Engineer: What is the target?

Analyst: It is a DUF4232 domain-containing protein from Streptomyces antimycoticus, possibly just one domain of it. The binder is a nanobody. None of the binders has been made or tested, so all structures and binding effects here are predictions.

Engineer: The target sequence is: MDYDGQQTARVVLKNTGTADCTMVGFPGLQLQTAHGDTWDLPRSHAKPKPVRLSEGERVGFDITLLASTHDDDRKFEPNQVVITPPNERRNLLLDWPYGGALLDQSGATHPGTYLGPVSAAE

The starting nanobody is: QVQLVESGGGLVQAGGSLRLSCAASRSIPRIDIMGWYRQAPGKQRELVADIRIDGNTLYADSVKGRFTIARDNAKNTAYLQMNSLKPEDTAVYYCNALRGTEVEWYLWGQGTQVTVSS

A model of the two together, with the target as the first chain:
Amino acid sequence: MDYDGQQTARVVLKNTGTADCTMVGFPGLQLQTAHGDTWDLPRSHAKPKPVRLSEGERVGFDITLLASTHDDDRKFEPNQVVITPPNERRNLLLDWPYGGALLDQSGATHPGTYLGPVSAAE
Amino acid sequence: QVQLVESGGGLVQAGGSLRLSCAASRSIPRIDIMGWYRQAPGKQRELVADIRIDGNTLYADSVKGRFTIARDNAKNTAYLQMNSLKPEDTAVYYCNALRGTEVEWYLWGQGTQVTVSS
Repeated sequence: MDYDGQQTARVVLKNTGTADCTMVGFPGLQLQTAHGDTWDLPRSHAKPKPVRLSEGERVGFDITLLASTHDDDRKFEPNQVVITPPNERRNLLLDWPYGGALLDQSGATHPGTYLGPVSAAE
Repeated sequence: QVQLVESGGGLVQAGGSLRLSCAASRSIPRIDIMGWYRQAPGKQRELVADIRIDGNTLYADSVKGRFTIARDNAKNTAYLQMNSLKPEDTAVYYCNALRGTEVEWYLWGQGTQVTVSS
């Protein structure tokens, strides 16, 4: 982690299909503001590992978050989030469950807000 | 702003007490479970206590009778009252907030150090 004050969110999804599947890689994740602005989050450097799922089993991934802390920061205020699981066309549109603003680093090479790969939920 | 803030850690003598607070942003509309985990050096993070929005609680066996968890839903804040502290309670204590049922969202705090001296 390159920044002080980062927090980790973990998103856990359930396999609702009727067949076993294997997921590997990173989800797609796009943050959206109430005004239609979007930010596609970059991936961490972590190495993905395959996750096998039976019906009803769960898979998760981490989001590392860097909140805005100063009045003059460029801010991104998420309202909704679009999640695309690895190797799937379908996406999930979800309400962003947290408050506050992130530091807007959409143009940065090494932002403090980024995605981890899918892993077993436990 | 910071999404989940722990406070109340510190150094205390064995037999003493501390009260930890975990404040979540009030803009988070519903937190189903708030909880405390701890991690001592070289050990895995373990559940200490959690409390559901309906008030139901769960405690690790090692803290039953000594620790009490409570929450104030209007403030989106959980409290861990830690009494009769032992050196074995020394750890970094992390707050965790869970929201959702079919898609579960977990948020971890940065942790607060608790050190119990003999």

Where is the site?

Analyst: Numbering each chain sequentially, the binder's CDR3 and the framework just after it pair with a target strand, backbone to backbone: E104 with V12, Y106 with R10 and W108 with T8. Binder E104 also forms a salt bridge with target R58. Nearby lies a largely hydrophobic target surface including V11, V81, L94, P97 and Y98. Each trial is compared with the template, the best design so far.

Engineer: Would L107F make a stronger or a weaker candidate for binding?

Analyst: Weaker, the prediction suggests. Binder L107, in CDR3, rests against target A9 and Y98, whereas the phenylalanine variant has no reliable placement on the target. A rigid ring may fit this space less well than leucine.

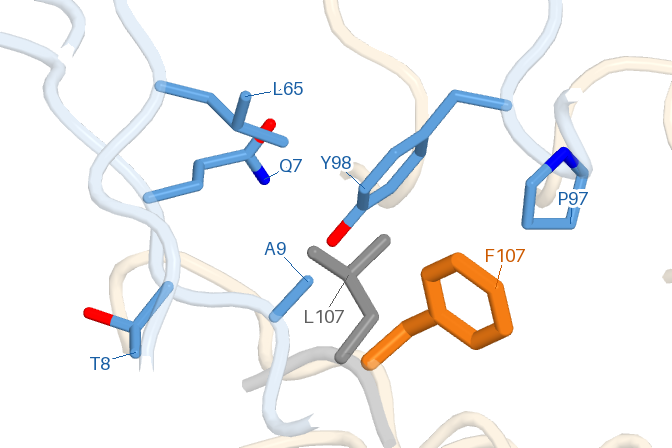
L107F near target A9, L65 and Y98, with the old side chain gray, the new one orange and target residues blue. Dashes in these pictures mark polar contacts in a single prediction; the discussion ignores those that don't recur across predictions.

Engineer: If we make R99K, do we lose affinity?

Analyst: No, we are predicted to gain it. This CDR3 position lies against target P97 with either arginine or lysine. Both are positively charged, and the unchanged contact does not explain the gain. R99K enters the template.

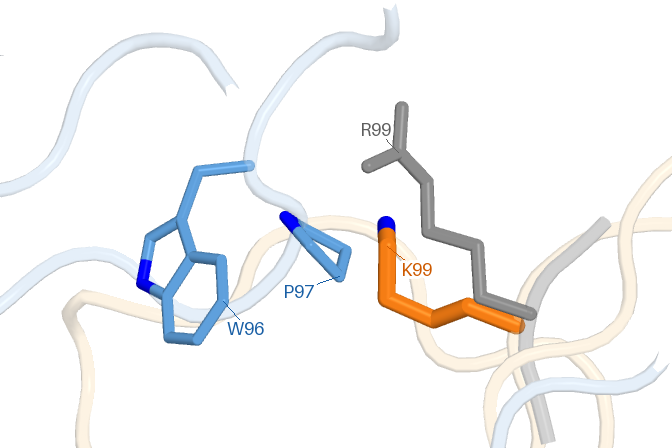
R99K beside target W96 and P97.

Engineer: Does V103A enhance binding?

Analyst: No, computed binding is about the same. Binder V103, in CDR3, nestles against target L13 and L94, while alanine only grazes that area. Binder E102 gains contact with L94, but binder Y106 loses its backbone hydrogen bond to target Y98. These changes may cancel, and the template keeps valine.

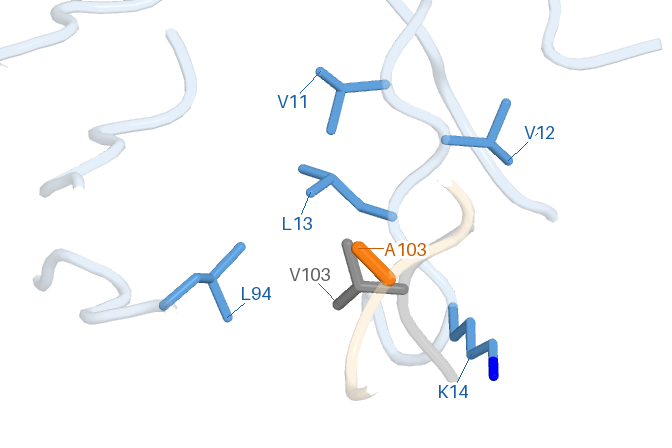
V103A with target V11, V12, L13 and L94.

Engineer: My colleague thinks W105F binds more poorly than the template. Is that true?

Analyst: Yes, it is predicted to bind far more poorly. Binder W105, in CDR3, spreads across target V11, V81, W96, P97 and Y98. With phenylalanine, no dependable complex emerges. A single ring probably covers too little of this hydrophobic patch.

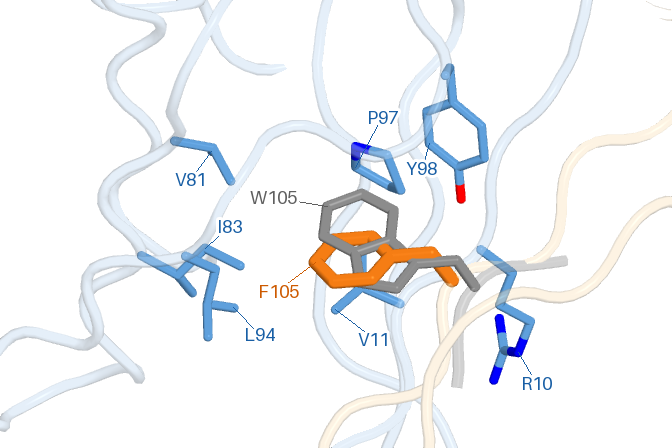
W105F among target V11, V81, P97 and Y98.

Engineer: Which better describes I28V/Y106E, a stronger binder or a weaker one?

Analyst: A much weaker one in the model. Binder I28, in CDR1, contacts target Y98, and binder Y106 lies over target R10 and V12 while pairing with the strand. The variant's position is uncertain. Shortening one side chain and replacing a ring with a charge could each cost packing, but their effects cannot be separated.

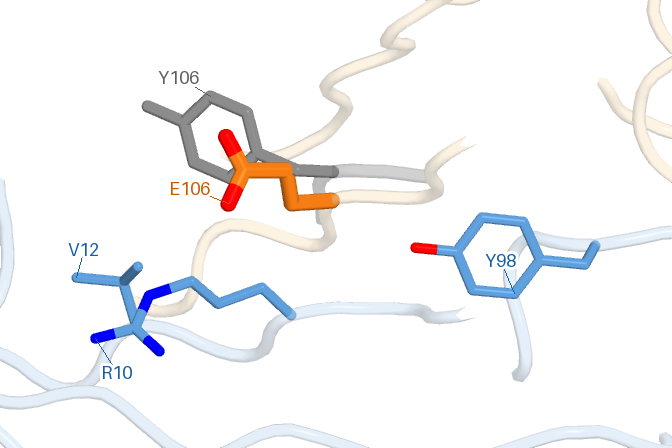
Y106E, from the I28V/Y106E pair, near target R10, V12 and Y98.

Engineer: Should I expect Y106F to boost binding?

Analyst: No, expect a decline. Phenylalanine keeps the packing against target R10 and V12, and its backbone still hydrogen-bonds to R10 and Y98. The predictions prefer tyrosine's hydroxyl for a reason the contacts do not reveal.

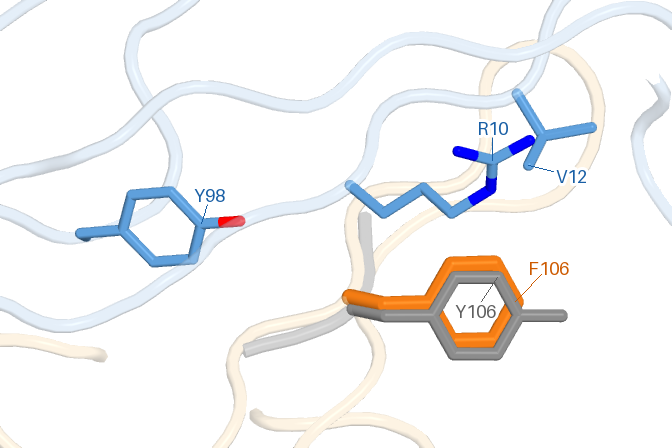
Y106F beside target R10, V12 and Y98.

Engineer: Would W105M be a stronger or a weaker candidate?

Analyst: Far weaker, by prediction. Tryptophan's contacts with the patch around target V11 and P97 give way to an unresolved binding mode. Methionine is hydrophobic and flexible, but presumably cannot replace a broad, flat surface.

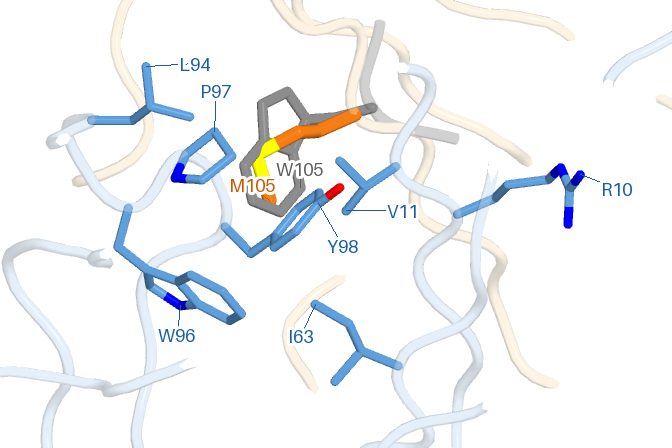
W105M near target V11, W96, P97 and Y98.

Engineer: Do we lose affinity with W105Y?

Analyst: Yes, predicted affinity falls steeply, and the binder is no longer placed convincingly. Tyrosine is aromatic, but has a smaller ring than tryptophan and brings a hydroxyl toward the nonpolar target V11 and V81. Since phenylalanine also fares badly, size and shape are the likelier problem.

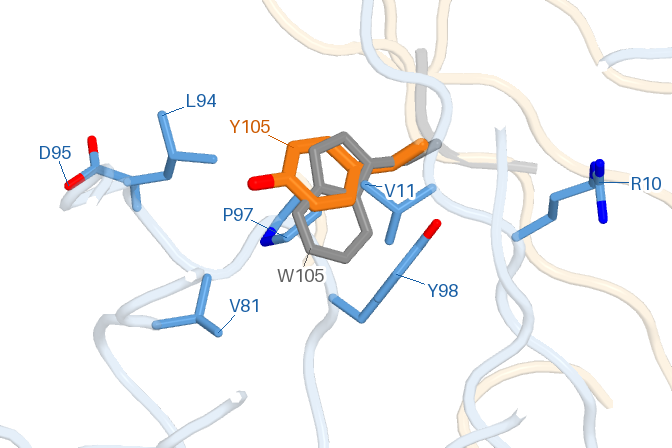
W105Y among target V11, V81, L94 and Y98.

Engineer: Does W105L enhance binding?

Analyst: No, it greatly reduces modelled binding and leaves no trustworthy arrangement. Leucine probably cannot span the surface from target V81 to Y98. All these substitutions suggest that the patch needs tryptophan's large fused rings, beyond mere hydrophobicity.

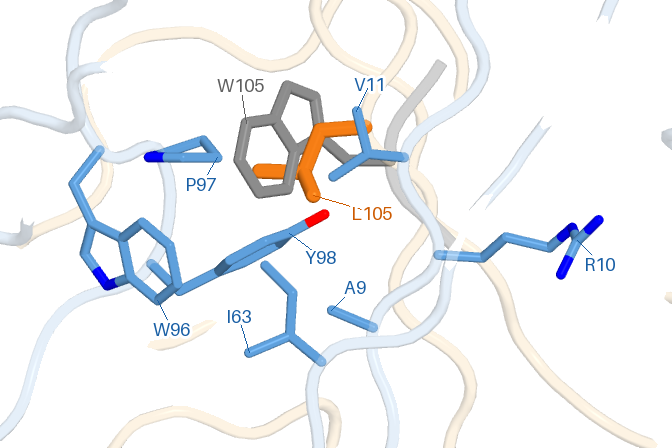
W105L near target V11, W96, P97 and Y98.

Engineer: Is my colleague right that S27R binds more poorly?

Analyst: Yes, and the predicted loss is large. Binder S27, in CDR1, only brushes the target loop of Y98, G99 and G100. With arginine, the docking becomes uncertain. There may be little room for a long, charged side chain beside this loop.

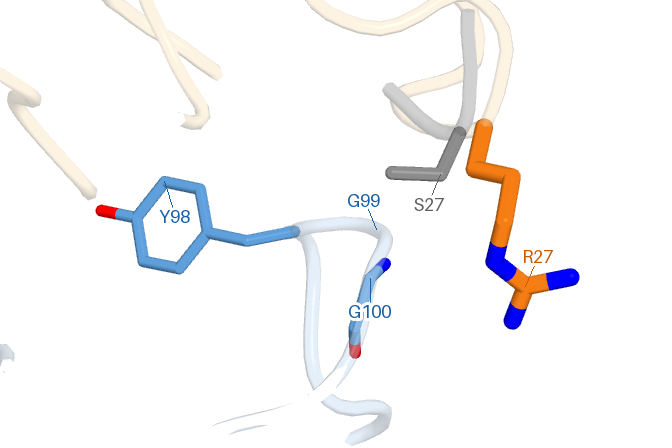
S27R beside target Y98, G99 and G100.

Engineer: Is S27D/E102Q better described as a stronger binder or a weaker one?

Analyst: A far weaker one, as computed. In the template, binder S27 skims that same loop, and binder E102, in CDR3, lightly touches target V12 and R58. The variant has no well-defined position. Adding a charge by the loop or removing one near R58 could be responsible, and this trial cannot say which.

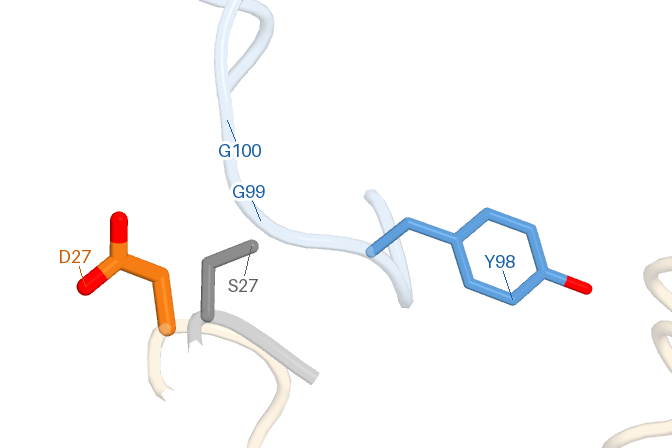
S27D, from the S27D/E102Q pair, beside target Y98, G99 and G100.

Engineer: Should I expect a boost from I28Y/P29G?

Analyst: Yes, a large one is predicted. Binder Y28 takes over isoleucine's contact with target Y98, now with an aromatic ring. Binder P29 just reaches target P97, while glycine makes no lasting contact. Binder K99 gains a hydrogen bond to the P97 backbone, though binder W105 loses contact with target W96. Glycine might let CDR1 flex to seat the tyrosine, but neither mutation can be credited alone. Both join the template.

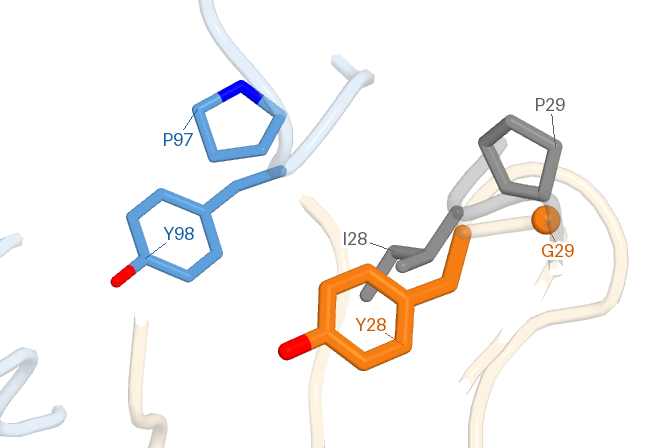
I28Y/P29G next to target P97 and Y98.

Engineer: Would V103W be a stronger or a weaker candidate?

Analyst: Much weaker, the model suggests. Valine fits against target L13 and L94, but tryptophan leaves the complex poorly determined. It is probably too bulky for this spot.

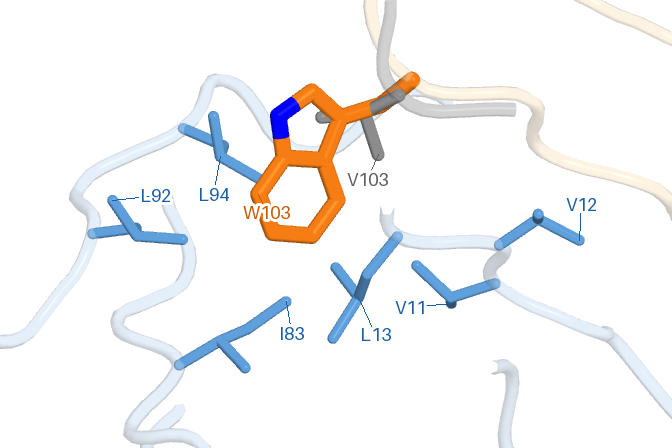
V103W near target L13, I83, L92 and L94.

Engineer: If we make V103A on the present template, do we lose affinity?

Analyst: No, this time predicted affinity rises. Alanine again gives up valine's packing against target L13 and L94 for a light touch, and binder E102 again moves against L94. Now, however, binder Y106 keeps its hydrogen bond to target Y98, which may explain the difference. A mutation's effect can depend on its background. V103A is carried forward.

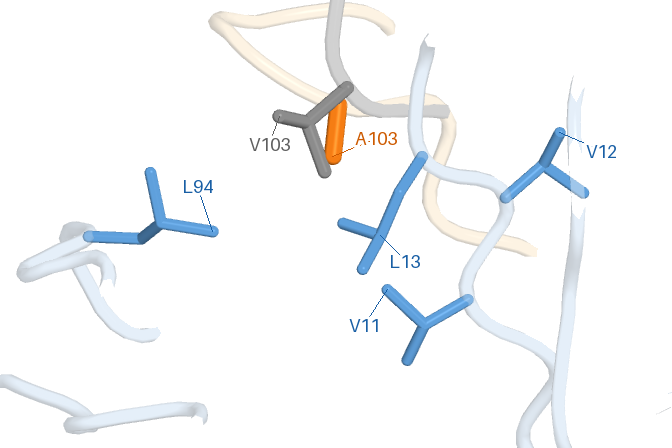
V103A with target V11, V12, L13 and L94.

Engineer: Does R52S/N56S enhance binding?

Analyst: No, it reduces predicted binding. Neither CDR2 position holds a contact with the target before or after, and binder W105 even regains target W96. The contacts do not account for the decline.

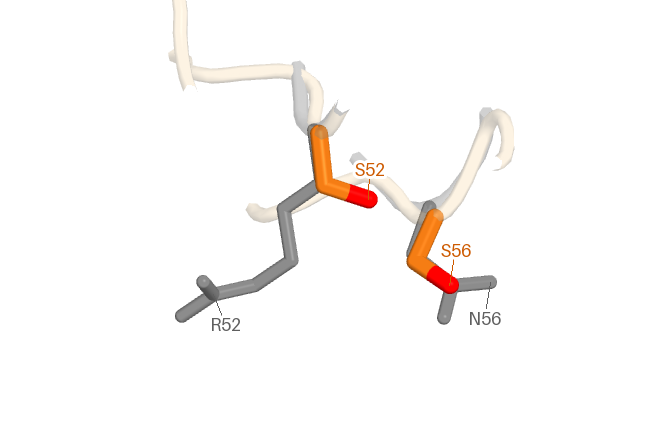
R52S/N56S, with no target residue close enough to draw.

Engineer: My colleague suspects that I33V binds more poorly. What is your view?

Analyst: No, modelled binding is comparable. This CDR1 position has no persistent target contact with either side chain, so trimming a methyl group plausibly matters little. Binder Q110, in the framework, loses contact with target G5 at no evident cost. The template keeps isoleucine.

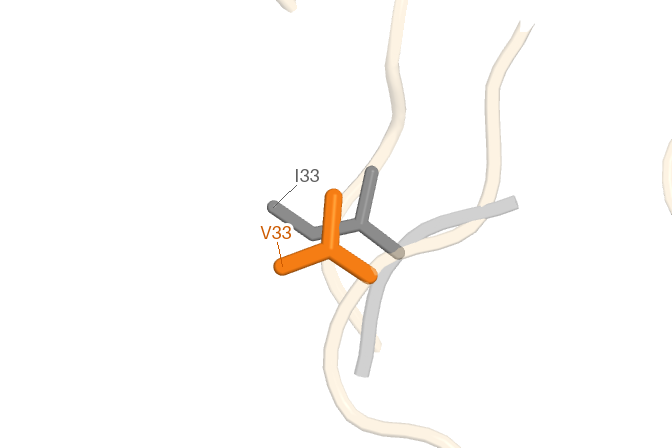
I33V, with no target residue near enough to show.

Engineer: Which describes E102L, a stronger binder or a weaker one?

Analyst: A far weaker one, according to the prediction. Binder E102 leans on target L94 and sits near the like charge of target D95. Leucine might seem to suit both, yet the variant finds no credible docking position. The contacts leave this unexplained, though glutamate may help shape the CDR3 loop.

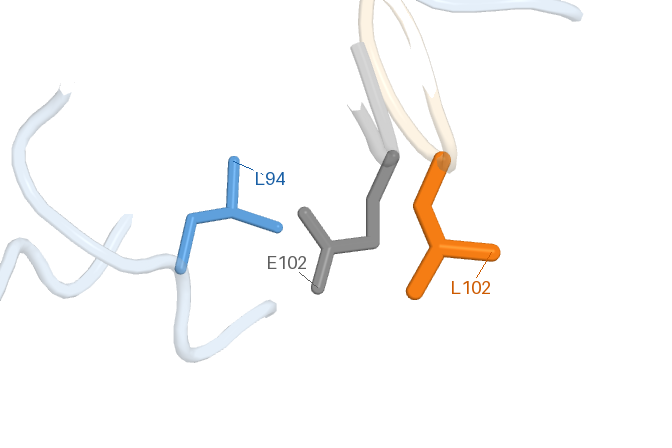
E102L beside target L94.

Engineer: Should I expect Y28F/L107R to boost binding?

Analyst: No, expect a steep decline. Binder F28 still contacts target Y98. Binder R107 keeps leucine's contacts with target A9 and Y98, reaches L65 and hydrogen-bonds to Q7. Binder K99 and W105 pick up target Y98 and W96, respectively. However, W105 loses target L94, and the backbones of binder Y106 and W108 lose hydrogen bonds to target Y98 and Q7. A charge in nonpolar surroundings may disturb the strand pairing, but the missing hydroxyl at 28 could also contribute.

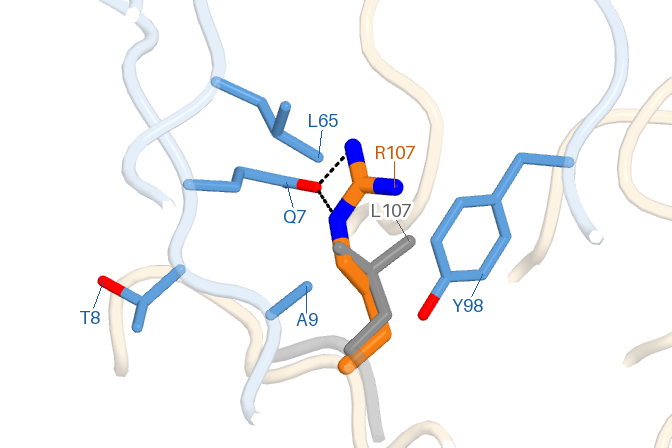
L107R, from the Y28F/L107R pair, near target Q7, A9, L65 and Y98.

Engineer: Which design is best overall?

Analyst: The one carrying I28Y/P29G/R99K/V103A. It is predicted to bind far better than the starting nanobody, and its interface is modelled with confidence.

Its sequence is: QVQLVESGGGLVQAGGSLRLSCAASRSYGRIDIMGWYRQAPGKQRELVADIRIDGNTLYADSVKGRFTIARDNAKNTAYLQMNSLKPEDTAVYYCNALKGTEAEWYLWGQGTQVTVSS

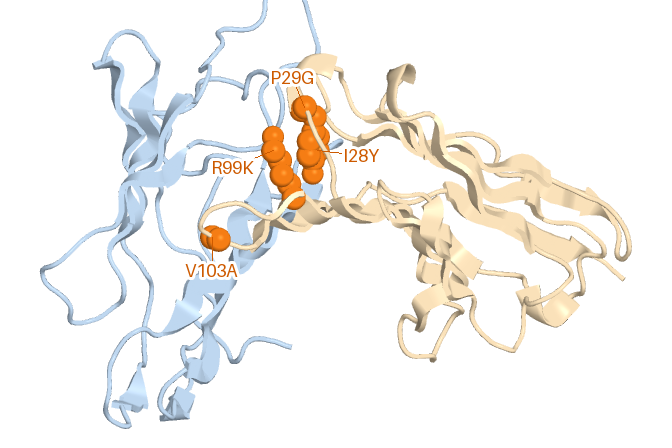
The final complex, with the target pale blue, the binder pale orange and the side chains that differ from the start as orange spheres.

Engineer: So what does this target want from a binder?

Analyst: The predictions favor a strand paired with the target's T8 to V12 stretch through binder E104, Y106 and W108, with E104 bridging to target R58. On the binder, they favor tryptophan at 105 to cover the hydrophobic patch, tyrosine at 106 over target R10 and V12, and leucine at 107 against target A9 and Y98. Around target P97 and Y98, they prefer lysine at binder position 99 and the tyrosine and glycine pair at 28 and 29. Position 103 does best small, with alanine ahead once that pair is present.

They argue against smaller side chains at 105, phenylalanine at 106 or 107, great bulk at 103, arginine at 27 and leucine in place of E102. Aspartate at 27, glutamate at 106 and arginine at 107 are also suspect, though each appears only alongside another mutation. Even away from the interface, they favor leaving binder R52 and N56 in place.